Recognition of TraA by a nanobody

The target was the plasmid transfer protein TraA from an unclassified Embleya, and the binder was a nanobody of 126 residues.

Target sequence, possibly a single domain of the protein: MSNPILGDTELITDVALREYCDRARKAFRLLAIELNVSAEELQAFLKEVPDPPAGSGFSPSHKRARLIAGHVRTAADASQHAAASMVRAWRSFERQYELEMNPTKKKSARAFGFEGN

Starting nanobody: QVQLVESGGGLVQAGDSLRLSCAASGRTGSVLRMGWFRQALGKEREFVAVILWSSGSTYYTDSVKGRFTISRDNAKNTVYLQMNSLKPEDTAVYYCARTDRFSGFFGISEIGFDYWGQGTQVTVSS

Folding the sequences together gives this model.
């Protein structure tokens, strides 16, 4: 059995969930940087391949390089969005479960005084 | 052969700024990328910042983004790291790294850099 991609954190506590979201965010951010670096260097390398013959049906190498690097940049953008989603996942947990994270605030629910609320 | 020499490290207080420099000597050649890594005591060396020579594009690890700025001097093949709003967790040995060739899809991993400096200590007291 292979190791988990994001490590071995169990999702049984709020601390563990925070660590998991943070680890995932960092991984997606680093991946986005790697993909952007790879895209720029790949494009620079491929554009120097000699142009194909006229009438071959292929574009010049600078256009071909840009197309390929563009797909890698799209992957980098997707990784950035994934990182942002992990931030939102933790923030949403904090909002939705603030009472459970702050036990003294559970007594505030009794302070409502609403009998039918 | 390229030799990298870092300078500008030192002991400072939290909130201070430092500017690191990395000068190259030896044969001149096209730079592909240069960057900075750091290693805190008892930890693995980690990526800090990189600048790509073809475009000038810069990338930073999250913990320094907005506080650190990498820049270059094309004529001298020199890179700088401006470190503002320093924190105790920035304490580390900072290494300059360089590669001149497309060596594979290693991105910002250490394997993707051929030349390394000896490091300069940055210590940030609280």
């Amino acid at each position: 059995m292979s190791n988990p991609i994001l490590g071995d954190t169990e999702l049984i506590t709020d601390v563990a969930l925070r660590e998991y979201c943070d680890r995932a965010r960092k991984a997606f951010r680093l991946l986005a940087i790697e993909l952007n670096v790879s895209a720029e260097e790949l494009q620079a390398f491929l554009k120097e391949v000699p142009d194909p013959p006229a009438g071959s049906g292929f574009s010049p190498s600078h256009k071909r390089a840009r197309l390929i690097a563009g797909h890698v940049r799209t992957a980098a953008d997707a990784s950035q969005h994934a990182a942002a989603s992990m931030v939102r996942a933790w923030r949403s947990f904090e909002r939705q479960y603030e009472l459970e994270m702050n036990p003294t605030k559970k007594k505030s629910a009794r302070a409502f005084g609403f009998e039918g609320n | 052969q390229v030799q990298l020499v870092e300078s500008g490290g030192g002991l400072v207080q939290a909130g201070d700024s430092l500017r690191l420099s990395c000068a190259a000597s030896g044969r001149t050649g096209s730079v592909l990328r240069m960057g900075w890594f750091r290693q805190a005591l008892g930890k693995e060396r980690e990526f800090v910042a990189v600048i790509l020579w073809s475009s000038g594009s810069t990338y930073y690890t999250d913990s320094v983004k907005g506080r650190f700025t990498i820049s270059r001097d094309n004529a001298k093949n020199t890179v700088y790291l401006q470190m503002n709003s320093l924190k105790p967790e920035d304490t580390a040995v900072y290494y300059c790294a360089r590669t001149d060739r497309f060596s594979g899809f290693f991105g910002i991993s250490e394997i993707g850099f051929d030349y390394w400096g000896q490091g300069t200590q940055v210590t940030v007291s609280s």

Numbering runs sequentially along each chain, without an antibody scheme. The site was a helical surface of TraA where hydrophobic Ile33 and Val37 lay among acidic Glu34, Glu40 and Glu41, with Arg25 and Arg29 toward one end and Leu42 and Phe45 toward the other. Each round made one or two mutations in the best design so far. All structures and binding outcomes were computed, and none was measured.

1. Tyrosine 59 in the binder's CDR2 loop, which lay against TraA's Ile33, Asn36 and Val37, was mutated to tryptophan. With tryptophan in place, the binder was predicted to outperform the starting design, and the mutation was carried forward. The new ring met the same residues, and its broader face probably covered them more fully. Elsewhere, the binder's Leu32 and Arg33 gained packing against target Phe45 and Glu41, respectively.

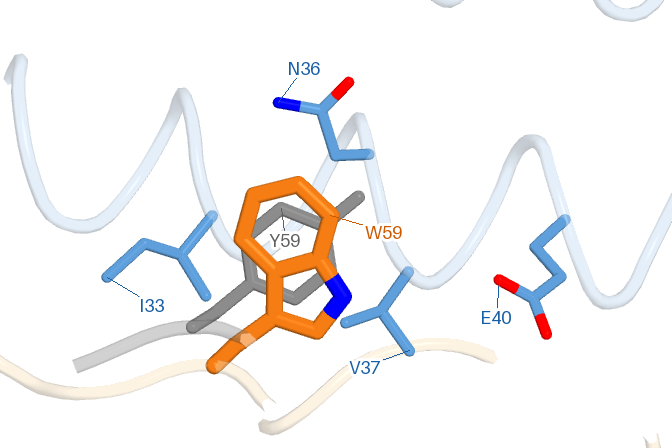
Tyrosine 59 to tryptophan, with the old side chain gray, the new one orange, and target Ile33, Asn36, Val37 and Glu40 blue. Each close-up shows one of several predicted models, with close polar atoms joined by dashes; some don't hold up in repeat predictions, and the text doesn't count them.

2. Leucine 32 to phenylalanine in CDR1 was paired with isoleucine 108 to threonine in CDR3. The leucine had touched target Glu41 and Phe45; the isoleucine had touched target Ile33, Glu34 and Val37, its backbone hydrogen-bonding to Glu34. The result was a looser predicted binder than the best design so far. Phe32 reached only Glu41, and Thr108 only Glu34, to which it hydrogen-bonded. Lost hydrophobic contact at either position could have been responsible.

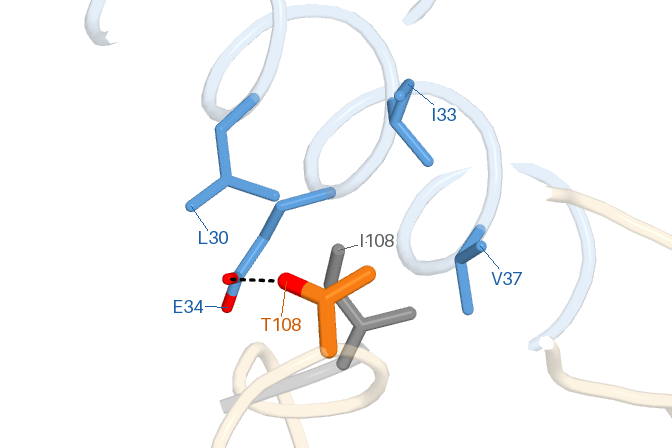
Isoleucine 108 to threonine, beside target Leu30, Ile33, Glu34 and Val37.

3. Arginine 33 in CDR1, which rested against target Glu41 and formed a salt bridge with it, was mutated to tyrosine. With this mutation applied, binding was expected to weaken greatly. The tyrosine only grazed Glu41, and the binder's Leu32 lost touch with that residue too. A neutral ring apparently could not replace the pairing of opposite charges.

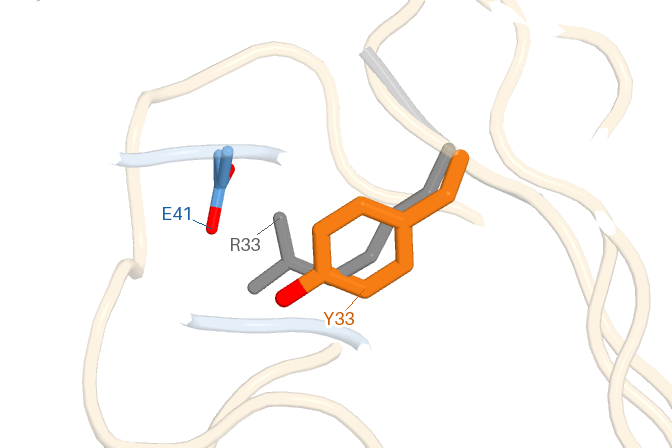
Arginine 33 to tyrosine, beside target Glu41.

4. Arginine 33 to alanine was combined with leucine 52 to glutamine. The arginine had paired with target Glu41, while the leucine, in CDR2, had lain against target Val37 and Glu40. The computed verdict was a large loss. The variant could not be placed reliably on TraA. Removal of the salt bridge was a plausible cause, although the glutamine's share could not be separated.

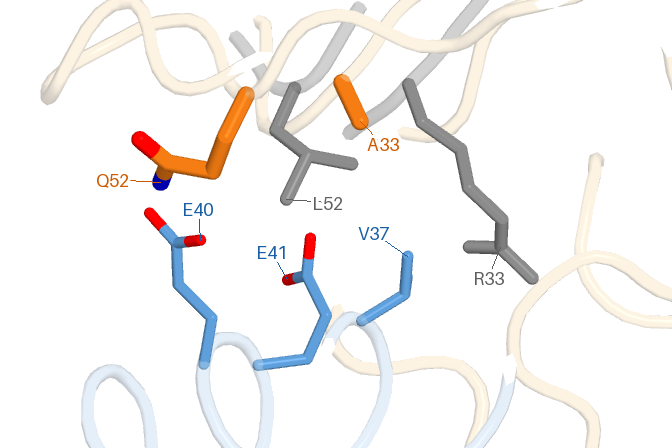
Leucine 52 to glutamine and arginine 33 to alanine, with target Val37, Glu40 and Glu41.

5. Arginine 33, the partner of target Glu41, was mutated to leucine, as was phenylalanine 106 in CDR3, which had touched target Ser38, Glu41, Leu42 and Phe45. Predicted affinity fell steeply. No dependable bound arrangement emerged, but giving up both a charge pair and a broad aromatic contact may have removed too much support.

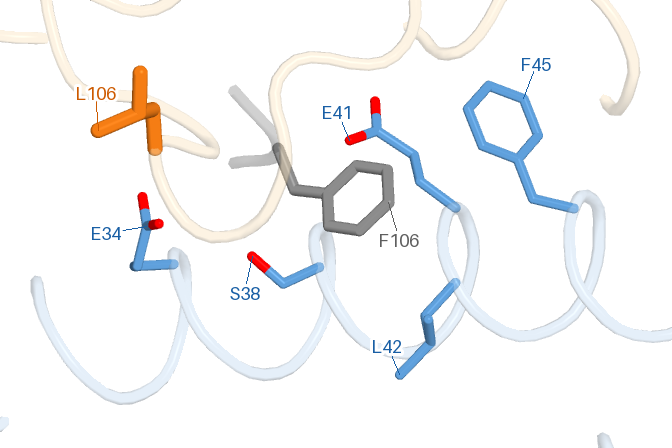
Phenylalanine 106 to leucine, overlaid on the earlier design's pose, with target Glu34, Ser38, Glu41, Leu42 and Phe45.

6. Leucine 32 to tyrosine accompanied glycine 107 to alanine in CDR3. The leucine had met target Glu41 and Phe45, and the glycine's backbone had hydrogen-bonded to Glu41. Judged against the best design so far, the modelled hold was neither clearly firmer nor looser, and the pair was not kept. Tyr32 touched only Glu41, while Ala107 met target Val37 and made its backbone bond to Glu34 instead. Gains may have offset losses, which included the salt bridge from binder Asp62 to target Arg25.

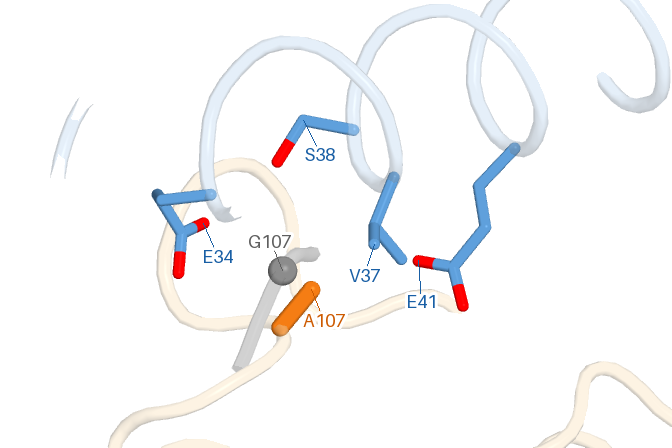
Glycine 107 to alanine, among target Glu34, Val37, Ser38 and Glu41.

7. Glycine 107 to isoleucine and isoleucine 108 to arginine altered adjacent CDR3 residues, the first bonded to target Glu41 and the second seated on target Ile33, Glu34 and Val37. With both in place, the binder was predicted to fall far short of the best design so far. Its position on TraA was uncertain. A branched side chain might have crowded the loop, or the arginine's charge might have suited the hydrophobic patch poorly.

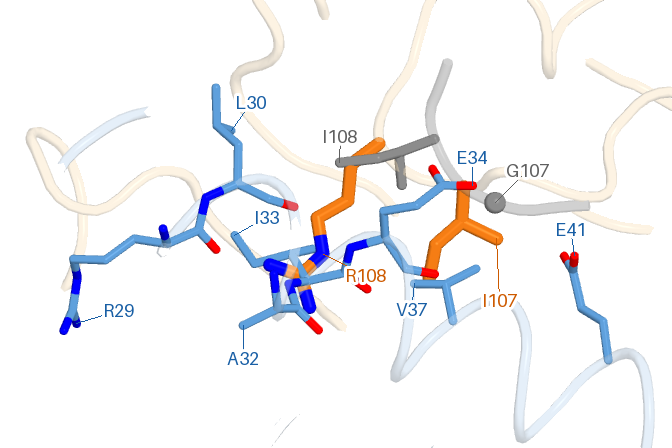
Isoleucine 108 to arginine and glycine 107 to isoleucine, overlaid on the earlier design's pose, near target Arg29, Ile33, Glu34, Val37 and Glu41.

8. This round evaluated arginine 33 to asparagine with leucine 52 to tyrosine, replacing the partner of target Glu41 and a neighbour of target Val37 and Glu40. The resulting binder was predicted to be much looser. No trustworthy structure of the complex was obtained. Asparagine, short and neutral, could not have kept the salt bridge, and the tyrosine's bulk may have added a penalty.

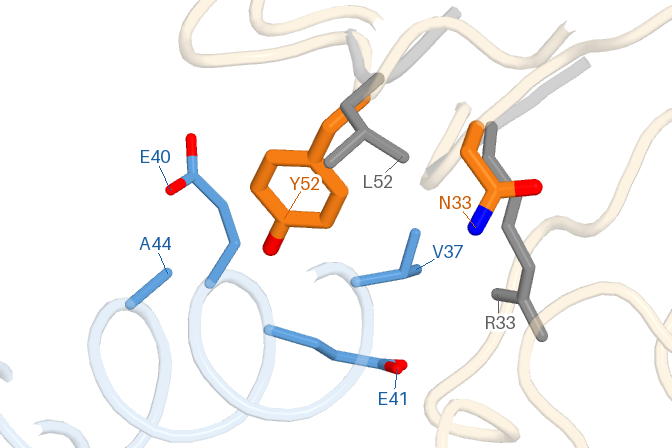
Leucine 52 to tyrosine and arginine 33 to asparagine, with target Val37, Glu40, Glu41 and Ala44.

9. Leucine 32, next to target Glu41 and Phe45, was mutated to tyrosine alone. Binding was expected to persist essentially unchanged, and the leucine stayed. As in round 6, the Phe45 contact disappeared, along with the bridge from binder Asp62 to target Arg25, so neither seemed essential. The comparison also suggested that Ala107 had made little net difference in that round.

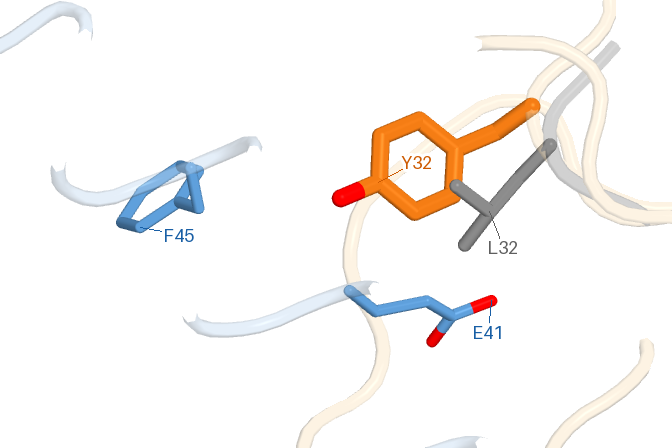
Leucine 32 to tyrosine, beside target Glu41 and Phe45.

10. Leucine 52, which leaned on target Val37 and Glu40, was mutated to aspartate. The prediction was a heavy loss of binding. Asp52 no longer reached Val37 and held its negative charge close to that of Glu40. Repulsion between the carboxylates was the likely cause, perhaps compounded by the lost hydrophobic contact.

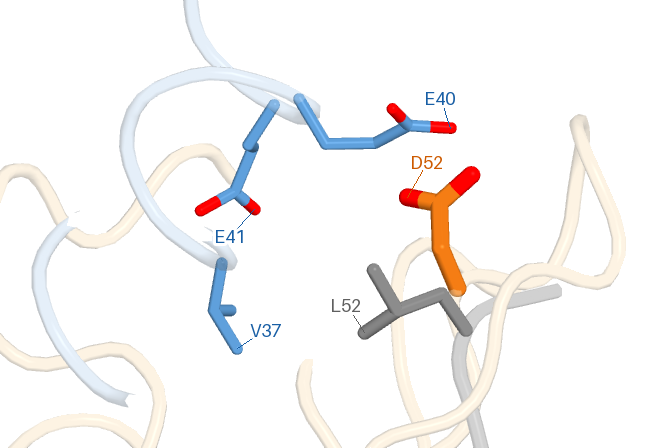
Leucine 52 to aspartate, beside target Val37, Glu40 and Glu41.

11. Leucine 52 to histidine was joined by phenylalanine 102 to histidine in CDR3. The old residues had touched target Val37 and Glu40, and target Phe45, respectively. With these mutations made, computed affinity dropped sharply. His52 lay against Glu40 and Glu41 but left Val37, and His102 found no lasting contact. Either exchange of a nonpolar side chain for a polar ring could have contributed.

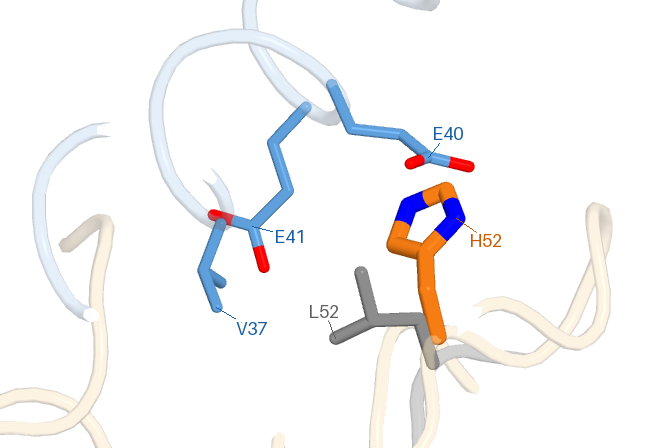
Leucine 52 to histidine, beside target Val37, Glu40 and Glu41.

12. Valine 50 to tyrosine in CDR2 came with isoleucine 108 to phenylalanine. The valine had just brushed target Val37, while the isoleucine had covered target Ile33, Glu34 and Val37. Against the best design so far, the predicted hold was far looser. No binding geometry could be assigned with confidence, so crowding by the larger rings around Val37 remained a conjecture.

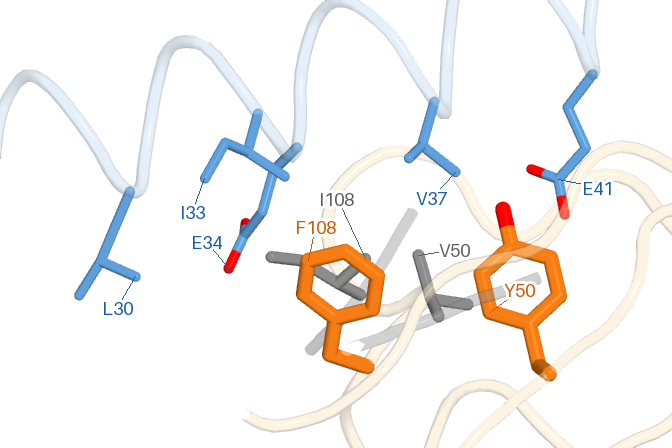
Isoleucine 108 to phenylalanine and valine 50 to tyrosine, with target Leu30, Ile33, Glu34, Val37 and Glu41.

13. Arginine 33, salt-bridged to target Glu41, was mutated to threonine. With threonine in place, the binder was predicted to underperform the best design so far. Thr33 made a hydrogen bond to Glu41. That partial substitute for the charge pair might explain why the loss was smaller than with tyrosine.

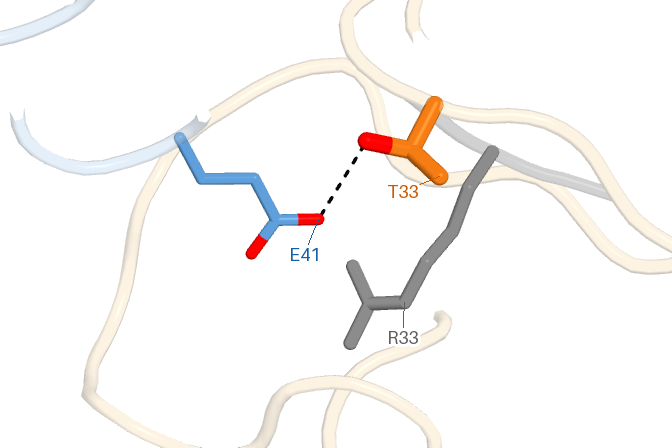
Arginine 33 to threonine, beside target Glu41.

14. Phenylalanine 106 to tyrosine and isoleucine 108 to alanine changed residues that had together spanned TraA from Ile33 to Phe45. When both were applied, binding was expected to weaken. Tyr106 only skimmed target Glu34 and Ser38, and Ala108 scarcely reached target Ile33 and Glu34. Poorer CDR3 packing was the probable reason, though neither mutation could be singled out.

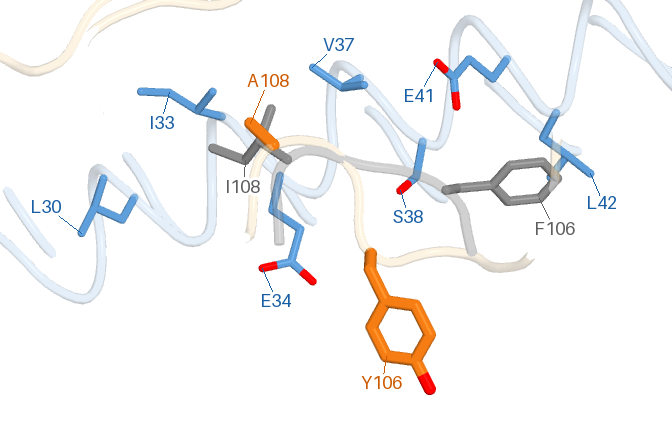
Isoleucine 108 to alanine and phenylalanine 106 to tyrosine, near target Ile33, Glu34, Val37, Ser38, Glu41 and Leu42.

15. Leucine 32, in contact with target Glu41 and Phe45, was mutated to threonine. The computed result was no appreciable change, and the mutation was not adopted. Thr32 kept Glu41 but lost Phe45, while the binder's Gly107 gained a backbone hydrogen bond to target Glu34. Position 32 appeared to tolerate quite different side chains.

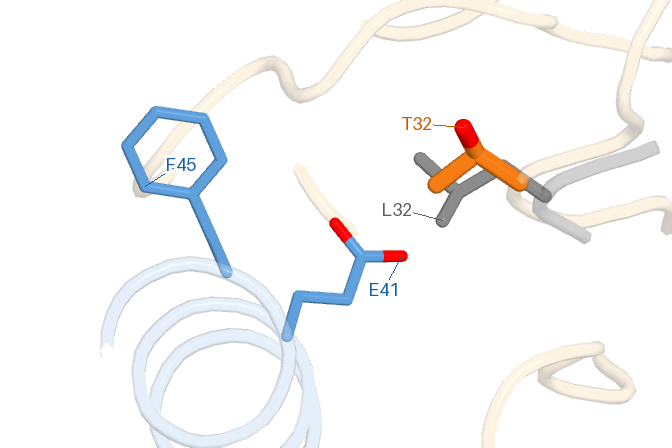
Leucine 32 to threonine, beside target Glu41 and Phe45.

16. Leucine 52 to glutamine was combined with glycine 107 to alanine. The leucine had touched target Val37 and Glu40, and the glycine's backbone had bonded to target Glu41. Predicted affinity climbed, and both mutations were kept. Gln52 lightly touched Glu40 and Glu41, Ala107 again met Val37 and bonded to target Glu34, and the binder's Trp59 traded target Asn36 for Glu40. The alanine's methyl may have covered Val37 while a neutral amide suited the acidic surroundings. Neither mutation was tested alone, so the gain belonged to the pair.

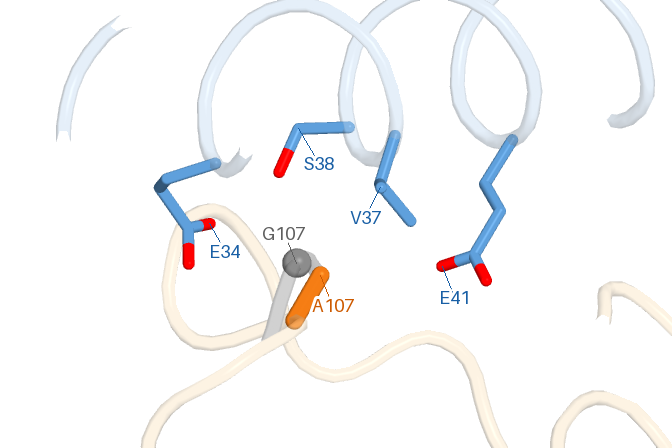
Glycine 107 to alanine, with target Glu34, Val37, Ser38 and Glu41.

The best design overall carried tyrosine 59 to tryptophan, leucine 52 to glutamine and glycine 107 to alanine. It was predicted to bind better than the starting nanobody, with moderate confidence in the modelled interface.

Final nanobody: QVQLVESGGGLVQAGDSLRLSCAASGRTGSVLRMGWFRQALGKEREFVAVIQWSSGSTWYTDSVKGRFTISRDNAKNTVYLQMNSLKPEDTAVYYCARTDRFSGFFAISEIGFDYWGQGTQVTVSS

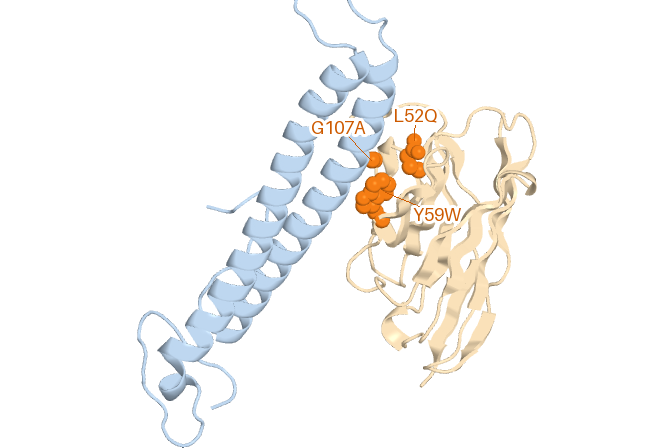
The final complex, with TraA pale blue, the nanobody pale orange and the side chains that differ from the start as orange spheres.

The predictions favored a binder that covered TraA's Ile33 and Val37 with nonpolar groups and gave the nearby glutamates polar partners. The clearest evidence was for a broad aromatic ring at binder position 59 and for arginine at 33, facing target Glu41. In CDR3, the favored design kept isoleucine at 108 and phenylalanines at 102 and 106, although these were only ever replaced alongside other mutations. A small alanine at 107 was favored together with neutral glutamine at 52. Other modelled contacts came from binder residues that were never mutated: Ser55 and Ser57 with target Glu40, Phe47 with target Ile33, Phe105 with target Ser38 and Val72, and Asp62 with target Arg25 and Arg29.

Binder position 32 allowed variety. The predictions disfavored removing the charge at 33 or placing an acid at 52 and, less certainly, adding bulk at 50 or 107 or disturbing the hydrophobic side chains of CDR3.